# Fitting a minibinder to a DUF3617 domain-containing protein

The surface that this binder covers on its target, a DUF3617 domain-containing protein from Acidobacteriota, has two parts. A helical region presents methionine and phenylalanine side chains bordered by charged residues, and neighboring strands present a mixture of polar and nonpolar groups.

Target sequence: MRTILAGLVMLSSVAVWAADKLQPLNVKAGLWETTTTRITNGEMPIPAEFLARLTPEQRGKMEARMKANSAEKTKTNTNTSKSCMTKEKLEKAPFSDEQKDCTRTIVTSTSNKAEVRFTCEKADTMVNGTINIEALDPENVKGSGNTTMTGGGHTMNTSGAFTSKWLGTDCGAVK

Starting binder, 65 residues: NPPVDYPRGLISLIAYEMYKDGDLTADETKELLTYLRENPDIGSIDEEADRQIDEYIDKVLAELS

All structures and outcomes here come from computation, and none has been measured in the laboratory. Each mutant is built on the best design so far, called the template, and compared with it.

## 1. Position 24

What happens with L to I at position 24, in the loop between the binder's first and second helices?

Result: The substitution is predicted to be harmless but no help. Both isomers rest against target Q58, so the position of the branch seems to matter little. The template keeps L24.

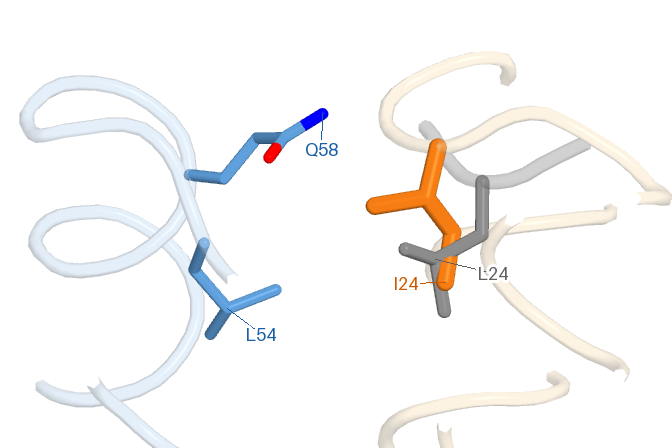
L to I at position 24, with the old side chain in gray, the new one in orange, and target L54 and Q58 in blue. The close-ups each come from a single predicted structure, whose polar contacts are dashed; only those that persist from model to model count as bonds in the text.

## 2. Position 6

How does Y to Q at position 6, in the binder's opening loop, affect binding?

Result: This mutant is predicted to bind better and becomes the template. Tyrosine lies against target R38 and hydrogen bonds to it, whereas glutamine only grazes target M44. Elsewhere, binder V4 meets target K75, binder D46 meets target R38, and binder I45 trades target T147 for T158. Removing the bulky ring may let other residues settle onto the strands.

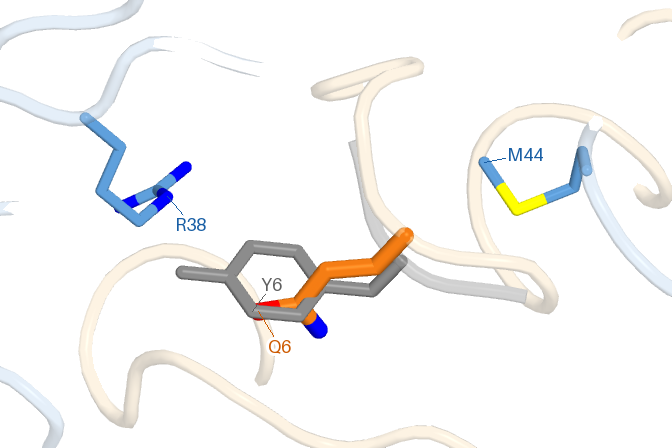
Y to Q at position 6, with target R38 and M44.

## 3. Position 7

What follows from P to V at position 7, at the start of the binder's first helix?

Result: The calculation disfavors it, so P7 stays. Valine retains proline's contacts with target M44 and M149 and adds target P47, but binder I45 loses touch with M149. Proline's ring restrains the backbone, which may be worth more here than the added contact.

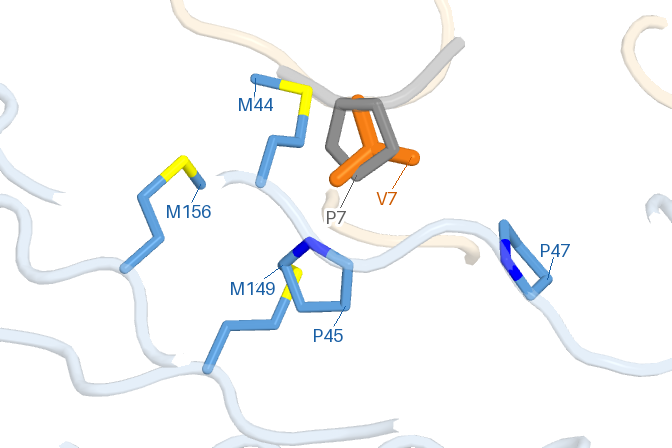
P to V at position 7, among target M44, P47 and M149.

## 4. Position 31

Does a shorter acid, E to D at position 31 in the binder's second helix, make a difference?

Result: Predicted binding is about the same, and the template stands. In this template's model, glutamate hardly reaches target R53, while aspartate forms a salt bridge with it. Ion pairs must compete with water, which may explain the lack of benefit.

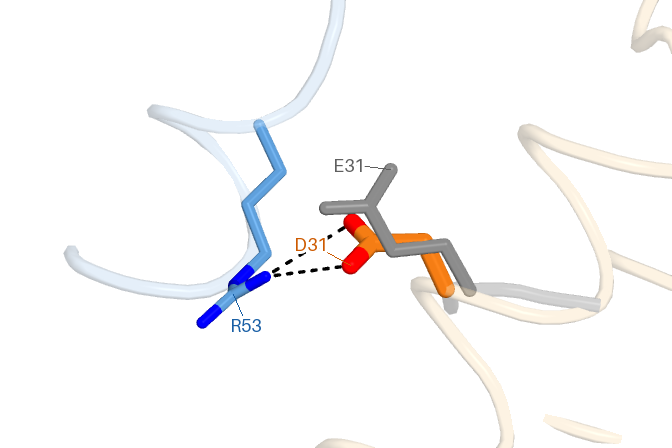
E to D at position 31, beside target R53.

## 5. Position 11

What does I to M at position 11, in the binder's first helix, do?

Result: It is predicted to boost binding, and M11 joins the template. Isoleucine contacts target I46, F50, M62 and M66, while methionine lies against target P47 and F50. Binder D5 also gains a hydrogen bond to target T40 and contact with target K75, and binder Q6 reaches target R38. The flexible, unbranched side chain may fit this nonpolar patch in a way that seats the opening loop better.

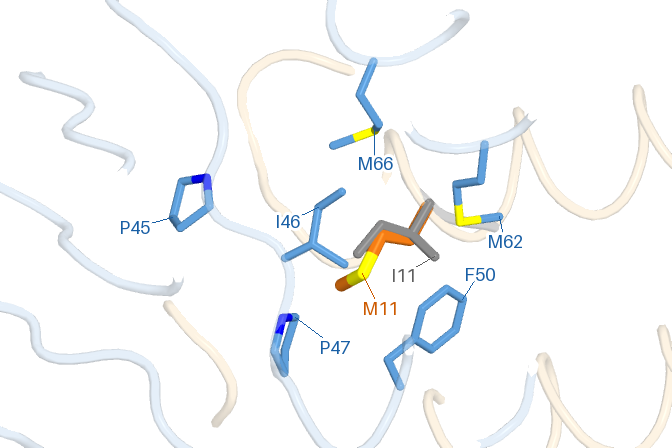
I to M at position 11, with target I46, P47, F50, M62 and M66.

## 6. Position 4

How does the binder respond to V to T at position 4, in its opening loop?

Result: The calculation is indifferent, and V4 remains. Valine's packing against target K75 gives way to a backbone hydrogen bond with the same residue, while binder I42 loses target A123. These changes may roughly cancel.

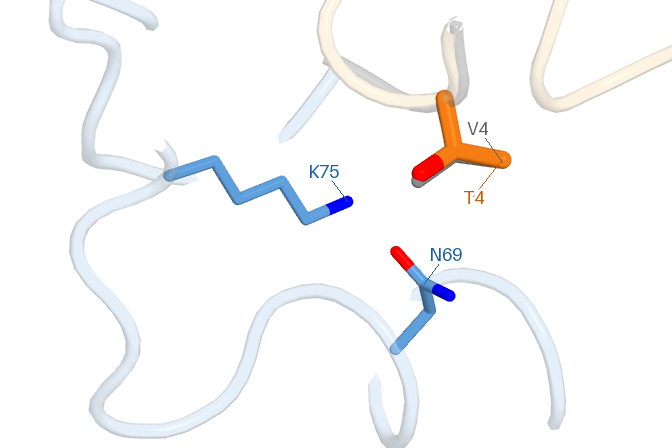
V to T at position 4, near target N69 and K75.

## 7. Positions 5 and 49

What comes of pairing D to E at position 5, in the binder's opening loop, with A to H at position 49, in its third helix?

Result: The mutant is predicted to bind far worse and is dropped. Aspartate forms a salt bridge with target R38, hydrogen bonds to target T40 and touches target K75; the longer glutamate only rests against target N77. Histidine, like alanine, just brushes R38. Binder Q6 also loses R38, binder I42 loses target A123, and binder D46 loses a hydrogen bond to target N79. A disrupted polar network is a plausible cause, but neither substitution is tested alone.

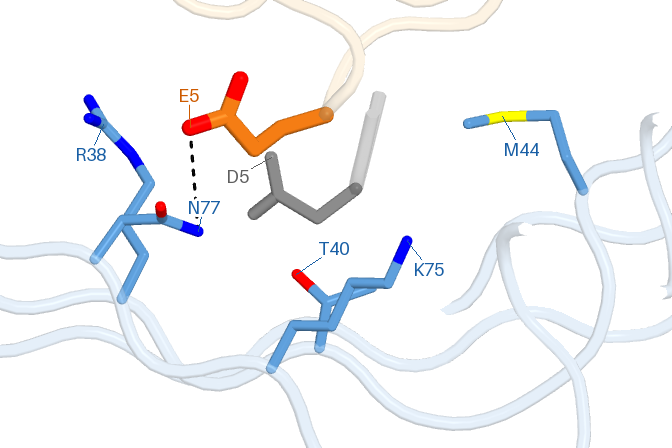
D to E at position 5, with target R38, T40, K75 and N77.

## 8. Position 31

How does E to D at position 31 fare now that the template carries M11?

Result: Again it is predicted to be neutral and is not adopted. This time both acids form a salt bridge with target R53, suggesting that either length serves. Binder I42 slips away from target A123 at no evident cost.

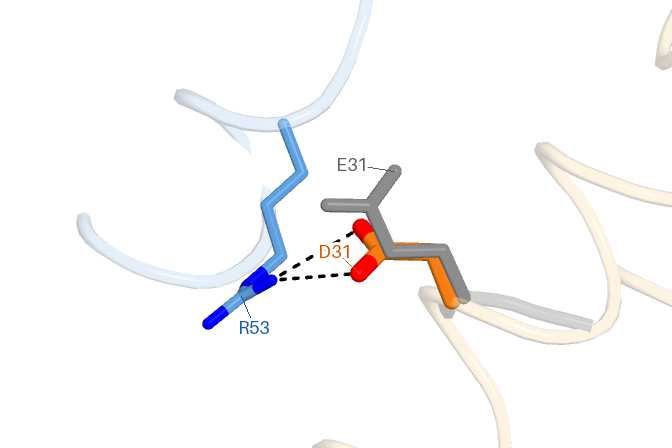
E to D at position 31, shown with target R53.

## 9. Positions 42 and 49

What is the effect of I to T at position 42, in the loop before the binder's third helix, together with A to T at position 49?

Result: The pair leaves predicted binding about level, so the template is unchanged. Binder residue 42 moves from target P47 and A123 to C120 and V127, and binder T49 hydrogen bonds to target R38 and N79. However, binder D5 exchanges target T40 for N77, and binder Q6 loses R38, so new polar contacts may merely replace old ones.

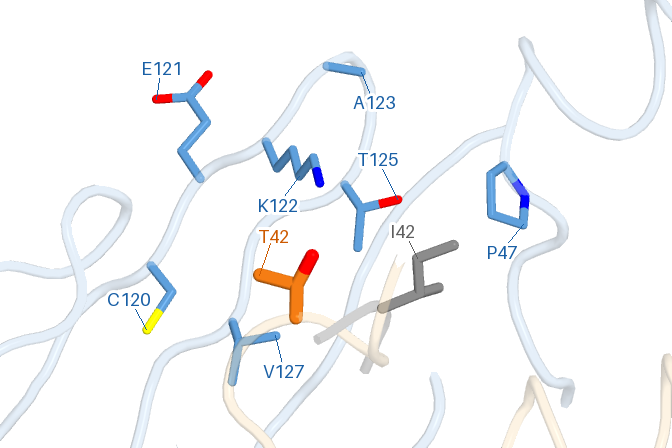
I to T at position 42, among target P47, C120, A123 and V127.

## 10. Position 17

What happens when E to F at position 17 puts an aromatic ring on the binder's first helix?

Result: The substitution is computed to be harmless, without a gain, and E17 stays. Its salt bridge to target R65 disappears, and phenylalanine finds no lasting partner. Binder D21 and D23 also pair with R65 and may make that bridge dispensable.

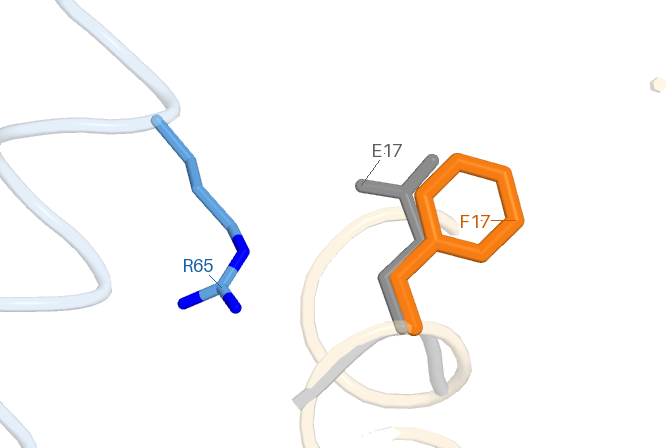
E to F at position 17, beside target R65.

## 11. Position 31

Does removing a binder charge through E to Q at position 31 change anything?

Result: The calculation shows no clear preference, and the template holds. Glutamine makes no consistent target contact, giving up the salt bridge to target R53. Meanwhile, binder N39 gains target K122 and binder I42 loses target A123. The bridge appears to contribute little.

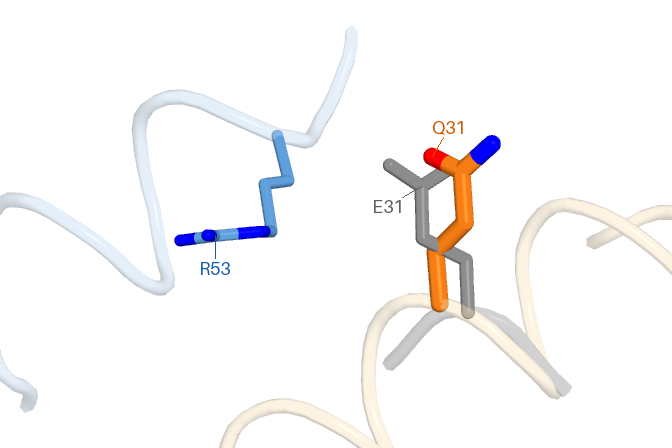
E to Q at position 31, near target R53.

## 12. Positions 41 and 42

How do the neighboring binder loop substitutions D to G at position 41 and I to D at position 42 work out?

Result: Predicted binding hardly moves, and neither is kept. Glycine removes an acid from beside target D101 but gives up packing against target K122. Aspartate loses isoleucine's contacts and only skims target V127 and M149, while binder N39 gains a hydrogen bond to K122. Reduced charge repulsion may offset the lost packing.

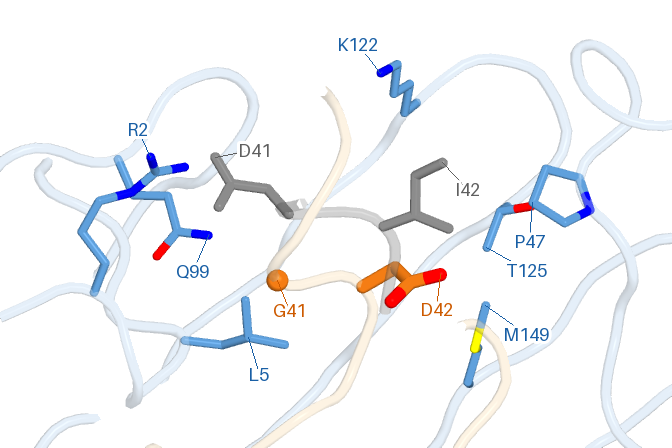
I to D at position 42 and D to G at position 41, with target P47, Q99, K122 and M149.

## 13. Position 18

What does M to L at position 18, in the binder's first helix, bring?

Result: This mutant is predicted to bind about as well as the template, which retains M18. Leucine keeps contact with target M62 and R65 but not Q58, and binder D23 loses its salt bridge to R65. Preserving the nonpolar packing seems to be enough.

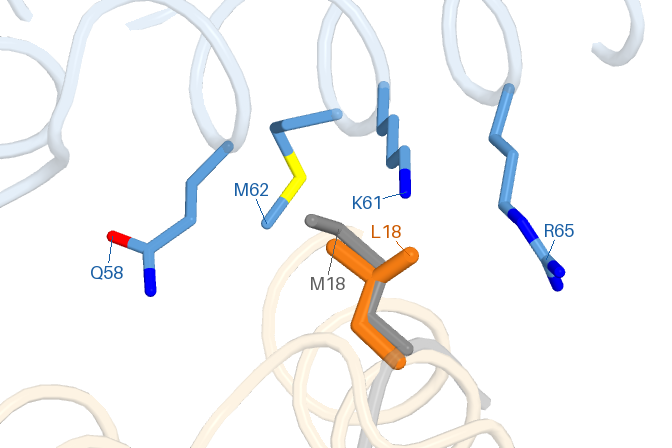
M to L at position 18, with target Q58, K61, M62 and R65.

## 14. Position 32

How does L to M at position 32, in the binder's second helix, compare?

Result: It is neither favored nor disfavored by the calculation, so L32 remains. Both side chains lie against target F50 and L54, with methionine touching target M62 in place of R53. Either apparently covers this nonpolar patch adequately.

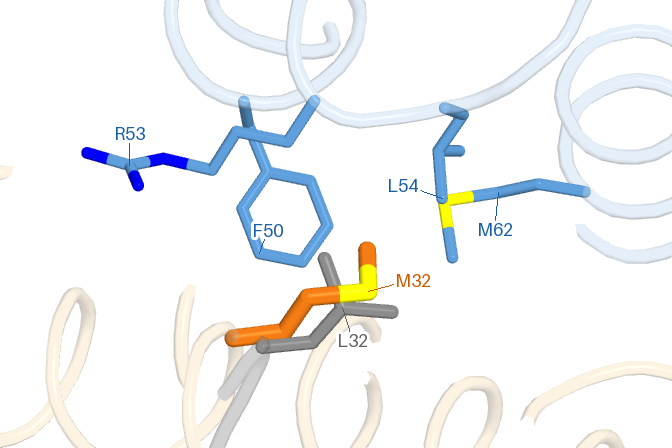
L to M at position 32, with target F50, R53, L54 and M62.

## 15. Positions 31 and 42

What happens when the binder combines E to D at position 31 with I to P at position 42?

Result: The combination is predicted to be helpful, and both substitutions enter the template. Binder D31 keeps the salt bridge to target R53, while residue 42 shifts from target P47 and A123 to K122 and V127. Binder G43 and S44 gain backbone hydrogen bonds to target Q99, and binder I45 reaches target F118. Binder D41 leaves target K122 and the like-charged D101, and binder P7 loses target M44.

Because D31 alone is neutral on the same template, proline is the likelier cause, although the two could cooperate. Threonine at 42 also reaches V127 in a mutant that gains nothing, so proline may act mainly by reshaping the loop.

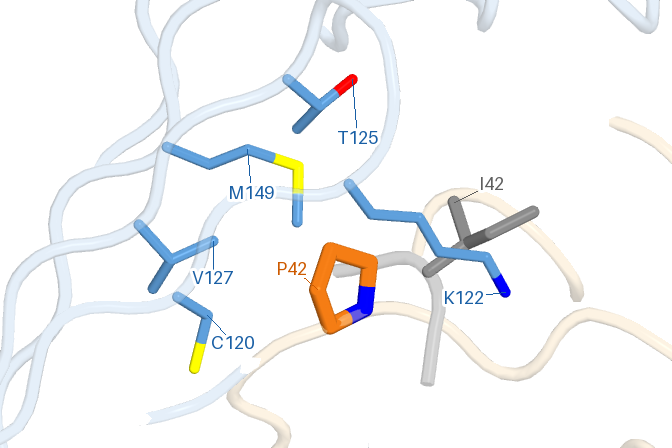
I to P at position 42, with the old binder laid onto the new pose, near target C120, K122, T125 and V127.

## 16. Positions 7 and 40

What follows from P to A at position 7, in the binder's first helix, plus P to A at position 40, in the loop after its second?

Result: Together they are predicted to diminish binding, and both prolines stay. Binder A7 touches target M44 instead of M149 and M156, while binder A40 turns a faint contact with target K122 into a backbone hydrogen bond. Binder D5, Q6 and I45 lose packing against target K75, R38 and F118, respectively. The valine mutant also points to a role for P7, but the two effects cannot be separated here.

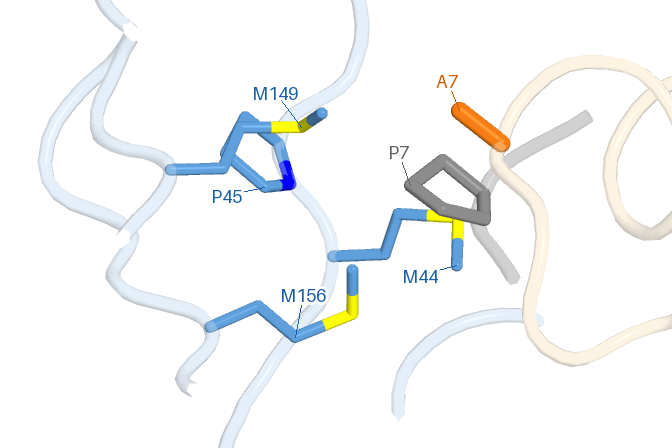
P to A at position 7, with target M44, P45, M149 and M156.

## The best design and what the target wants

Mutant 15 is the best design and is predicted to bind far better than the start. It carries Y to Q at position 6, I to M at position 11, E to D at position 31 and I to P at position 42.

Final sequence: NPPVDQPRGLMSLIAYEMYKDGDLTADETKDLLTYLRENPDPGSIDEEADRQIDEYIDKVLAELS

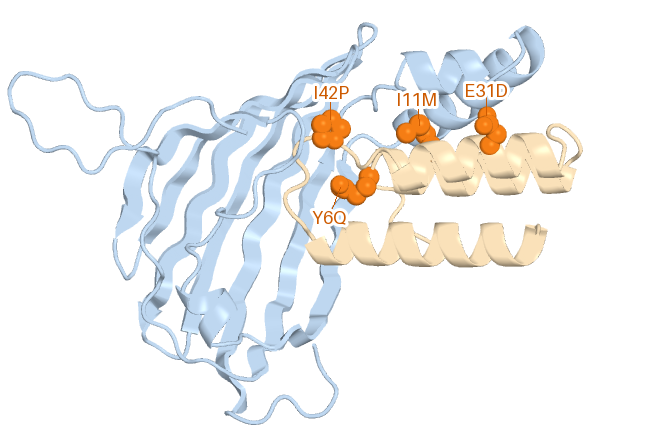
The whole final complex, with the target in pale blue, the binder in pale orange, and side chains that differ from the start as orange spheres.

The predictions favor a nonpolar binder face, here L10, M11, I14, M18, L32, Y35 and L36, over the patch around target F50, M62 and M66. Methionine is preferred to isoleucine at binder position 11, while leucine or methionine serves at 18 and 32. Binder acids meet target R53, K61 and R65 at the rim, although the charge at binder position 17 or 31 can be spared.

Toward the strands, the favored binder has D5 paired with target R38, glutamine rather than tyrosine at 6, and P7 against target M149. It also has P42, in a loop whose backbone hydrogen bonds to target Q99. The predictions argue against replacing binder P7 or combining glutamate at 5 with histidine at 49, and they suggest that an added salt bridge or hydrogen bond is no guarantee of a gain.